Nanobody edits against a Rhizobium DUF982 domain-containing protein

Target, a DUF982 domain-containing protein from Rhizobium (possibly one domain of it): MKWHRSGEFSPLMLVVNGPEKYKLVATLWEAANMLTACWPIDDGEEYLTAIRACRDALHGDVSAEDAREALIRAADEAGIPVITVVH

Starting nanobody, numbered sequentially rather than by an antibody scheme: QVQLQESGGGLVQPGGSLRLSCAASGFAFSSYNMRWYRQAPGEEREFVAFIIRDTGFTNYADSVKGRFTISRDNGKNTLYLQMNSLKPEDTAVYFCVARGGRGGRSWGQGTQVTVSS

Predicted structure:
């Protein structure tokens, strides 16, 4: 059974409402929603790059993991802590 | 100074359509990401739709996907929201929102949309 579909990536946990609130993001759609609906700053280069990466990944031009990495950079730019699975 | 003025709201029957406009001035409209939000009485403001400044990327709240379309005309400095298949739960004041550069979000005054039989 495929657990990974087009548009899925290795999950990220974003800290969105202080230390007690986490948002799990594991799909391009969830990433796009985070970036467009409630992102705290949207005047940064990494923010725009992340939106473009999500669009490109939805079109199949880059991987979902590439969009995931762009989201991590956008979160860092915005001061949003990201928790990734540590190896 | 960013100035935003919404228009096109009104009373409409369920299943009807409206087109909202947001006239922008006082800034380089084409350099701004634009959003629509709405607020029903006693509720928090709710995201409705987003359009990026330079690539035409759009996104929508789940509750309006397939029914609402955000668009912009940079030549006329105007943001639009086409609302089709309107439902009573779409009743709210609708705001256009601009953000770009270093500032926080700039809000319009809002336009009332009422969906009632």
């Amino acid at each position: 059974m495929k657990w990974h579909r087009s548009g899925e990536f290795s999950p990220l946990m974003l800290v969105v409402n202080g230390p007690e609130k986490y948002k799990l993001v594991a799909t391009l759609w969830e990433a796009a929603n985070m970036l467009t609906a409630c992102w705290p700053i949207d005047d940064g280069e990494e923010y725009l790059t992340a939106i473009r990466a999500c669009r490109d990944a939805l079109h199949g031009d880059v991987s979902a993991e590439d969009a995931r990495e762009a989201l991590i950079r956008a979160a860092d730019e915005a001061g949003i802590p990201v928790i990734t699975v540590v190896h | 100074q960013v100035q935003l003025q919404e228009s096109g709201g009104g009373l409409v029957q369920p299943g009807g359509s409206l087109r909202l406009s947001c006239a922008a001035s006082g800034f380089a409209f084409s350099s701004y990401n634009m959003r629509w939000y709405r607020q029903a009485p006693g509720e928090e403001r709710e995201f409705v739709a987003f359009i990026i400044r330079d690539t035409g990327f759009t996104n929508y709240a789940d509750s309006v996907k397939g029914r609402f379309t955000i668009s912009r005309d940079n030549g006329k400095n105007t943001l639009y929201l086409q609302m089709n298949s309107l439902k009573p739960e779409d009743t709210a004041v609708y705001f256009c929102v601009a953000r770009g550069g270093r500032g926080g979000r700039s809000w319009g005054q809002g336009t009332q949309v009422t969906v009632s039989s």

All structures here are models, and the effects on binding are estimates drawn from them, untested by experiment.

1. In the nanobody's CDR2, F50 rests against target T36 and I51, and I52 also meets I51. What follows from F50L/I52L?

Prediction: Binding is expected to be weaker, so the starting design stays. The pair yields no reliable binding pose. Losing the broad aromatic ring may leave the target's helical surface poorly covered, but the two edits cannot be separated here.

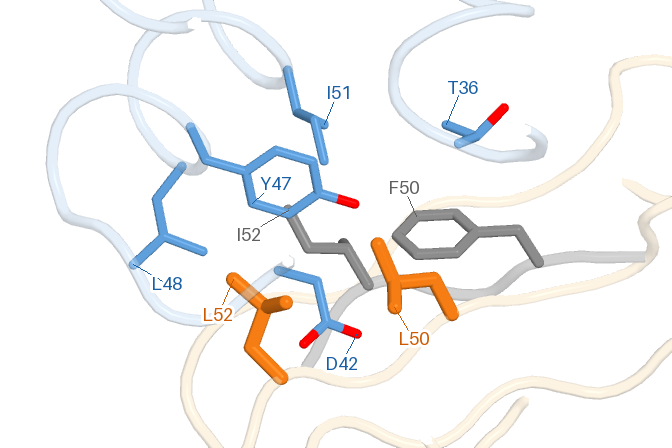
F50L/I52L near target T36, L48 and I51, with old side chains gray, new ones orange and target residues blue. The close-ups each come from a single predicted structure, whose polar contacts are dashed; a bond that most other predictions lack is treated as absent in the text.

2. R99 in CDR3 lies against target D42, forms a salt bridge with it and hydrogen-bonds to the backbone of target P40. How does R99G fare?

Prediction: Predicted affinity is higher, making this the best design so far. Glycine only grazes D42, but binder N33 gains packing and a hydrogen bond there, and the backbone of binder G100 bonds to D42 too. Removing the long side chain probably lets its neighbors settle closer to the target loop.

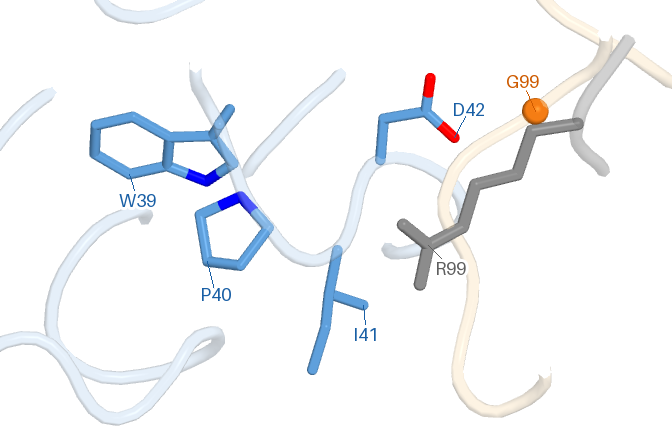
R99G beside target W39, P40, I41 and D42.

3. R35 in CDR1 makes a salt bridge with target D42 and hydrogen bonds to target Y47 and the T36 backbone. What does R35L do?

Prediction: The edit is predicted to be damaging and is dropped. Leucine just brushes T36, and binder R105 loses its hydrogen bond to the target W39 backbone. A short, nonpolar side chain seems a poor substitute among these polar partners.

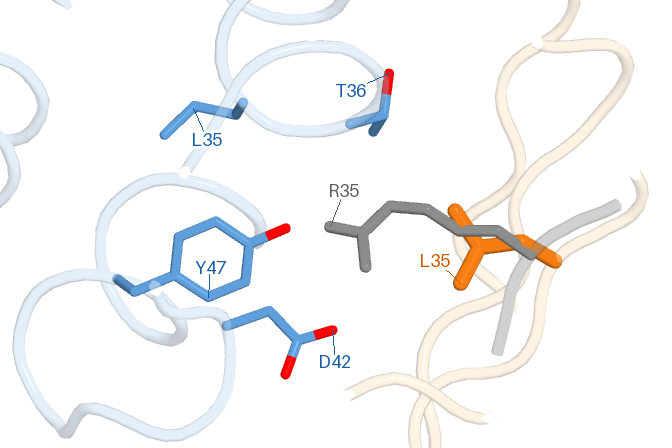
R35L with target T36, D42 and Y47.

4. N59 in CDR2 hydrogen-bonds to target N33 and T36 and leans on T36, while binder G99 hardly reaches target D42. How does N59A/G99E compare?

Prediction: It ranks far worse than the best design so far and is discarded, with no dependable pose. Alanine cannot make asparagine's side-chain bonds, and glutamate may be repelled by D42. Either could be responsible.

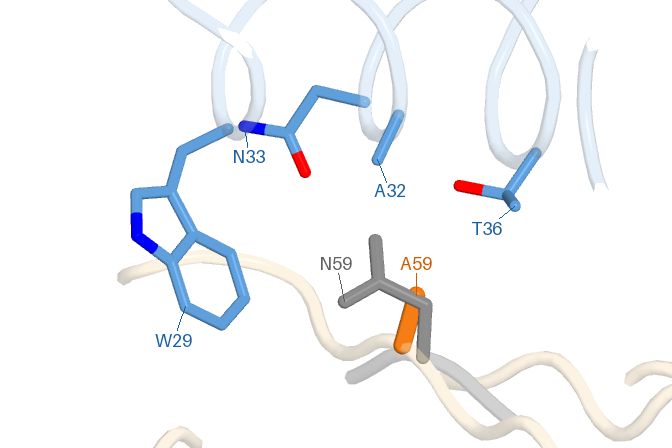
N59A near target W29, A32, N33 and T36.

5. Binder R35 links target T36, D42 and Y47. What happens with R35A?

Prediction: Predicted binding is weaker, and arginine stays. Alanine makes no lasting contact, while binder F50 loses target I51 and binder I52 loses target L48. This suggests that R35 also helps seat the neighboring hydrophobic residues.

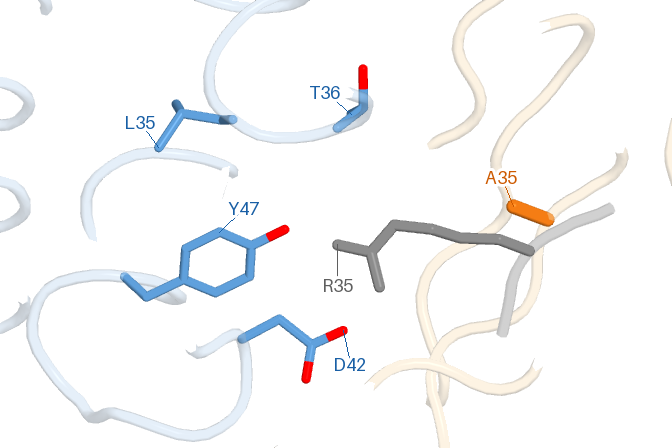
R35A with target T36, D42 and Y47.

6. Binder R53 in CDR2 only skims target E45 and L48, whereas R35 bonds to target T36, D42 and Y47. What comes of R35L/R53M?

Prediction: Predicted affinity is much lower, and neither edit is kept. The model finds no convincing pose. R35L was unfavorable alone, and methionine appears to add to the loss, though R53's faint contacts do not explain why.

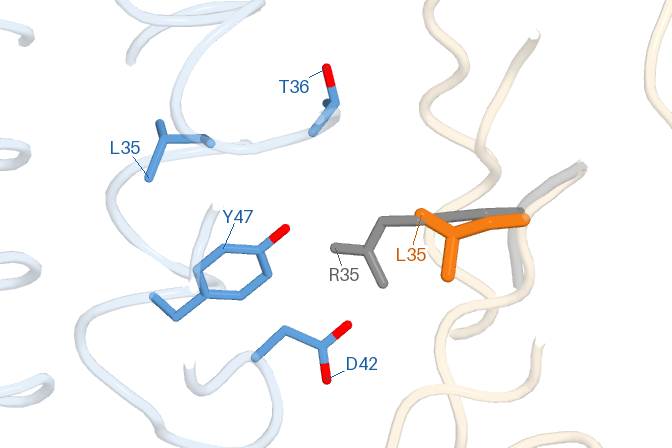
R35L near target T36, D42 and Y47, with the variant overlaid on the earlier design's pose.

7. In CDR2, T55 has no consistent target contact, and N59 hydrogen-bonds to target N33 and T36. What is the effect of T55G/N59F?

Prediction: The pair is predicted to be advantageous and becomes the best design so far. F59 spreads across target W29, A32, N33 and T36, while G55 stays out of contact. Binder N33 loses one hydrogen bond to D42, and R35 loses its bond to Y47. The ring's wider coverage plausibly outweighs these losses, although G55 may help by relaxing the loop.

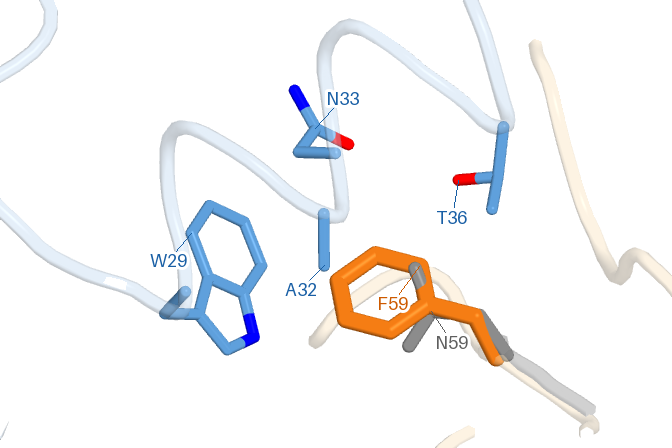
N59F against target W29, A32, N33 and T36.

8. Binder R35 holds target D42 and the T36 backbone, and binder F59 covers target W29, A32, N33 and T36. Where does R35N/F59W rank?

Prediction: It ranks about level, and the best design so far is unchanged. N35 scarcely meets T36, and binder R105 loses its bond to target W39. W59 keeps the ring's contacts, reaches target L58 and hydrogen-bonds to target N33, while binder R53 settles against target L48. These gains may offset the lost salt bridge.

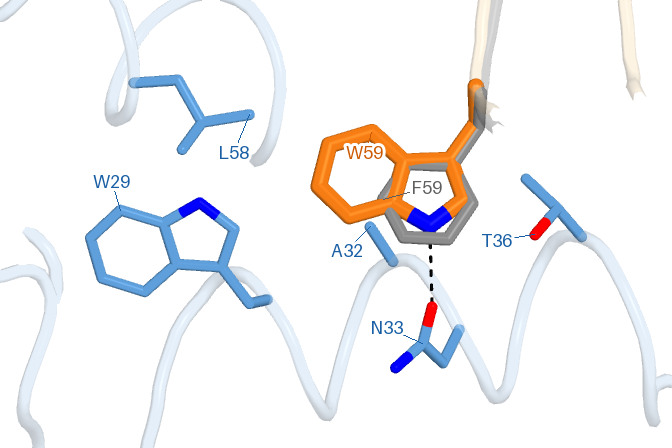
F59W with target W29, A32, N33, T36 and L58.

9. The ring of binder F59 lies over target W29, A32, N33 and T36. What does F59L change?

Prediction: Binding is predicted to be much weaker, so phenylalanine remains. Leucine still meets W29, A32 and T36 but loses N33, and a new bond from binder R105 to the target A37 backbone does not compensate. Hydrophobicity alone seems insufficient here, and a broad, flat ring probably fits better.

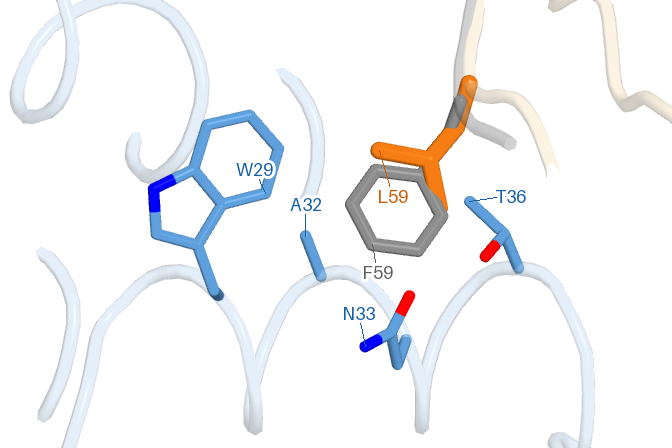
F59L near target W29, A32, N33 and T36.

10. With binder F59 on the target patch around W29 and G99 at the edge of target D42, how does F59P/G99K perform?

Prediction: The pair is predicted to be severely damaging and is set aside. No trustworthy pose emerges. Proline removes the aromatic ring and may distort the strand, while lysine restores bulk where glycine outdid arginine. Their shares are unknown.

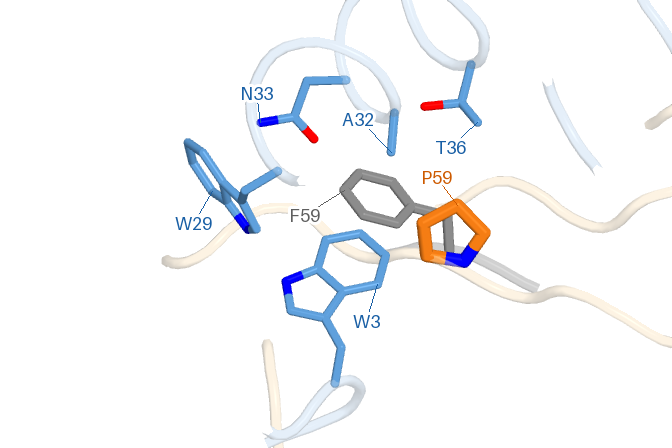
F59P near target W29, A32, N33 and T36.

11. S31 in CDR1 makes no steady contact, and binder I52 touches target L48 and I51. What results from S31K/I52L?

Prediction: Predicted binding is stronger, and both edits join the best design so far. K31 stays clear of the target, L52 keeps only I51, and binder F57 gains target L58. Leucine may shift CDR2 into a better fit, though lysine could contribute through charge. The result also hints that F50L was the costlier edit in the first design.

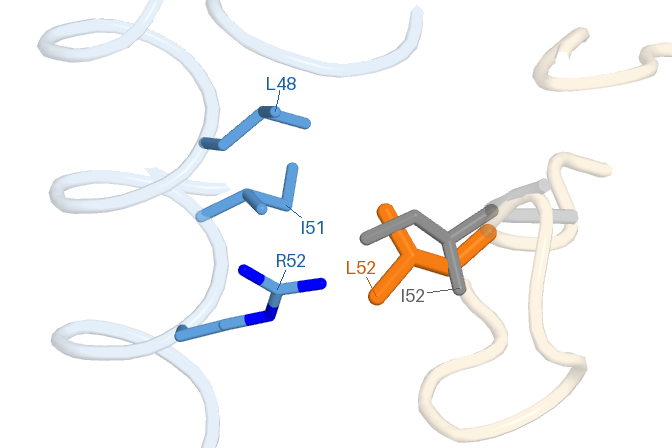
I52L beside target L48, I51 and R52.

12. Y32 in CDR1 has no persistent contact, and G56 in CDR2 hydrogen-bonds to target R55 through its backbone. What about Y32T/G56T?

Prediction: This design ranks better and takes over as the best design so far. T32 remains out of contact, while T56 hydrogen-bonds to R55. A small hydroxyl-bearing side chain may suit that arginine, but neither edit is tested alone.

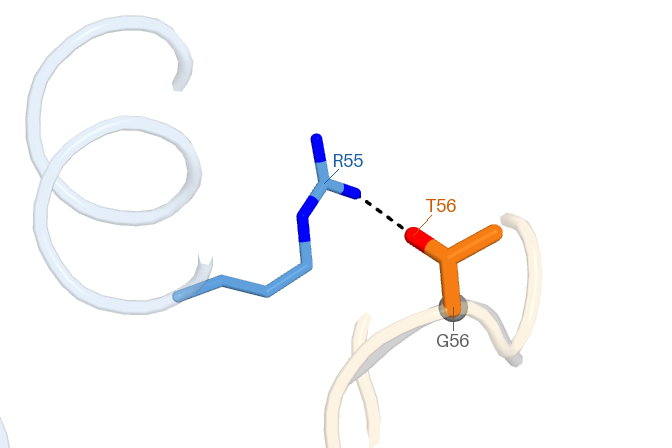
G56T next to target R55.

13. Binder R53 now rests on target L48, and the backbone of G101 in CDR3 bonds to target D43. How does R53Q/G101S fare?

Prediction: The edits are predicted to be tolerated, with no clear gain, and are not kept. Q53 only grazes target L48 and R52, and S101 only grazes D43. At target D42, binder N33 loses its packing and G100 its backbone-to-backbone bond, but binder R105 gains a salt bridge that may balance the losses.

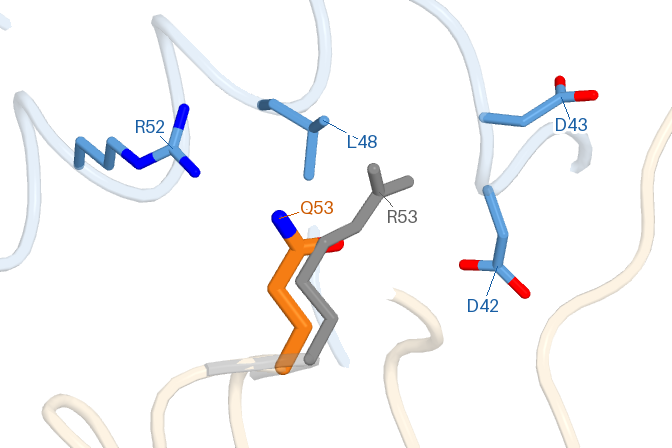
R53Q near target D42, D43, L48 and R52.

14. Binder L52 sits against target I51, and binder G101 bonds to target D43. What does L52E/G101Y do?

Prediction: Predicted affinity falls sharply, and the pair is dropped. E52 touches target I51 and R52 and forms a salt bridge with R52. Y101 hardly reaches D43, and binder N33 and G100 loosen on D42 as in the previous design, now without the R105 salt bridge. Burying a charge beside I51 may be costly, or tyrosine may disturb CDR3.

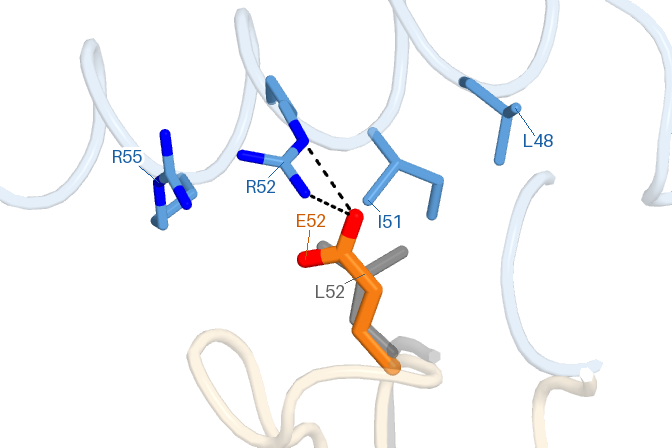
L52E with target L48, I51, R52 and R55.

15. F57 in CDR2 contacts target I51, R55 and L58, and binder F59 covers the patch around target W29. What follows from F57R/F59Y?

Prediction: The design ranks far worse, lacks a credible pose and is not carried forward. Arginine would bring a positive charge near target R55 and nonpolar side chains, while tyrosine's hydroxyl might crowd its site. Either could explain the drop.

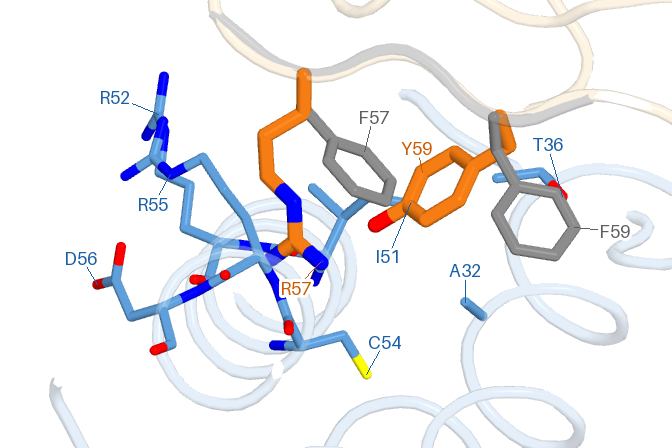
F57R/F59Y near target A32, T36, I51 and R55, with the variant overlaid on the earlier design's pose.

16. Binder R53 lies against target L48. What is the effect of R53H?

Prediction: Predicted binding is essentially unchanged, and arginine is retained. Histidine trades the L48 contact for a hydrogen bond to target R52, and binder N33 loses its packing against D42. This position seems to accept different polar side chains.

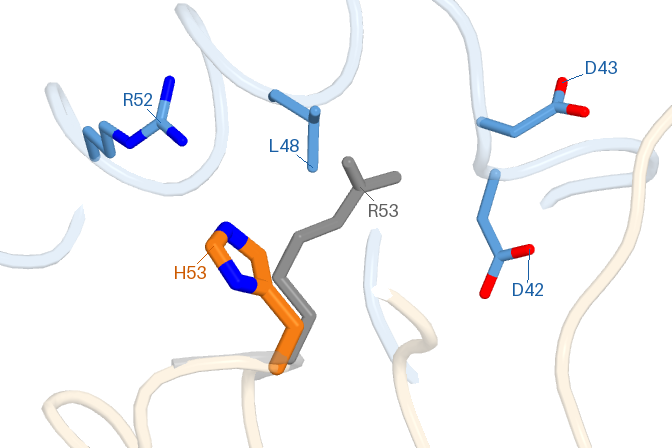
R53H near target D42, D43, L48 and R52.

17. Binder N33 touches target D42 and bonds to its backbone, while binder R35 pairs with D42 and bonds to the target T36 backbone. How does N33L/R35N compare?

Prediction: Predicted affinity is far lower, so both original residues stay. L33 lies against target D42 and Y47 without hydrogen bonding, N35 just brushes T36, and binder R53 leaves target L48. Stripping two polar partners from D42 is the likely cost, with no tryptophan at binder position 59 to offset it.

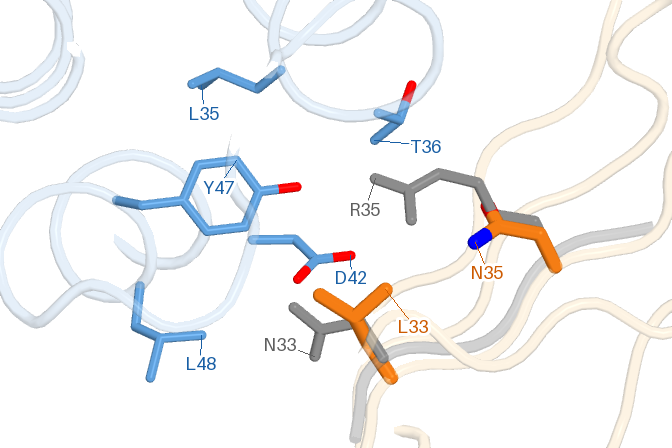
N33L/R35N around target T36, D42, Y47 and L48.

18. D54 in CDR2 forms a salt bridge with target R52, and G100 in CDR3 bonds to target D42 through its backbone. What comes of D54L/G100L?

Prediction: The pair is predicted to be highly damaging and is not kept. Neither leucine holds a contact, binder N33 loses its packing on D42, and binder G101 loses target D43, although R105 gains a salt bridge with D42. The missing charge pair and a displaced CDR3 could both contribute.

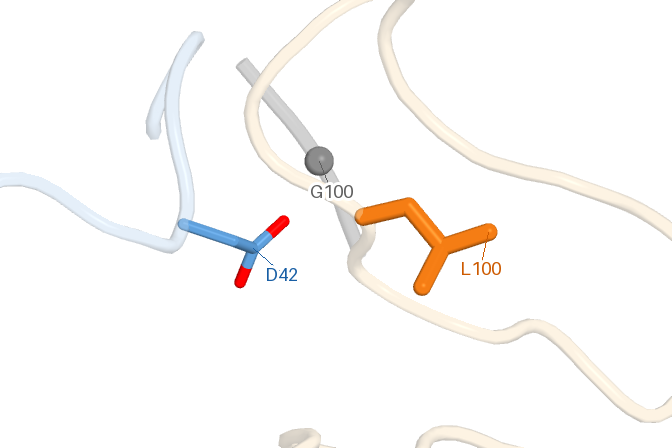
G100L beside target D42.

The best overall is design 12, which ranks far better than the start and has a confidently modeled interface. It carries S31K/Y32T/I52L/T55G/G56T/N59F/R99G.

Final sequence: QVQLQESGGGLVQPGGSLRLSCAASGFAFSKTNMRWYRQAPGEEREFVAFILRDGTFTFYADSVKGRFTISRDNGKNTLYLQMNSLKPEDTAVYFCVAGGGRGGRSWGQGTQVTVSS

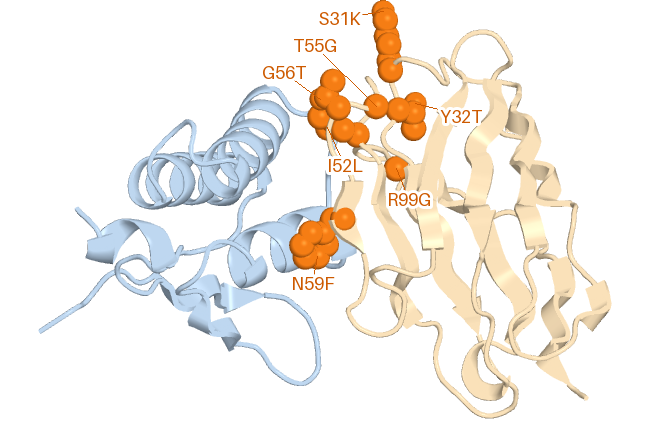
The final complex, with the target pale blue, the binder pale orange and side chains that differ from the start as orange spheres.

Against the target's helices, the predictions favor aromatic and hydrophobic side chains. Binder F47, F50, L52 and F57 cover target T36, A37, I51, R55 and L58. Binder position 59 does best with a large ring over target W29, A32, N33 and T36: phenylalanine, or possibly tryptophan. Alongside, binder D54 pairs with target R52 and binder T56 bonds to target R55, while position 53 accepts several polar residues.

At the target's acidic loop, the predictions favor polar partners and a compact CDR3. Binder N33 and R35 engage D42, and glycines at 99 to 101 appear to let the backbone approach D42 and D43. Binder Y37 and R105 add bonds to the target backbone at A37 and W39.

The models argue against leucine or alanine at binder position 35, leucine at 59 and a return to arginine at 99. Less certainly, because those edits came in pairs, they disfavor charges at 52 or 57, leucine at 33, 50 or 54, and bulky side chains at 99 to 101.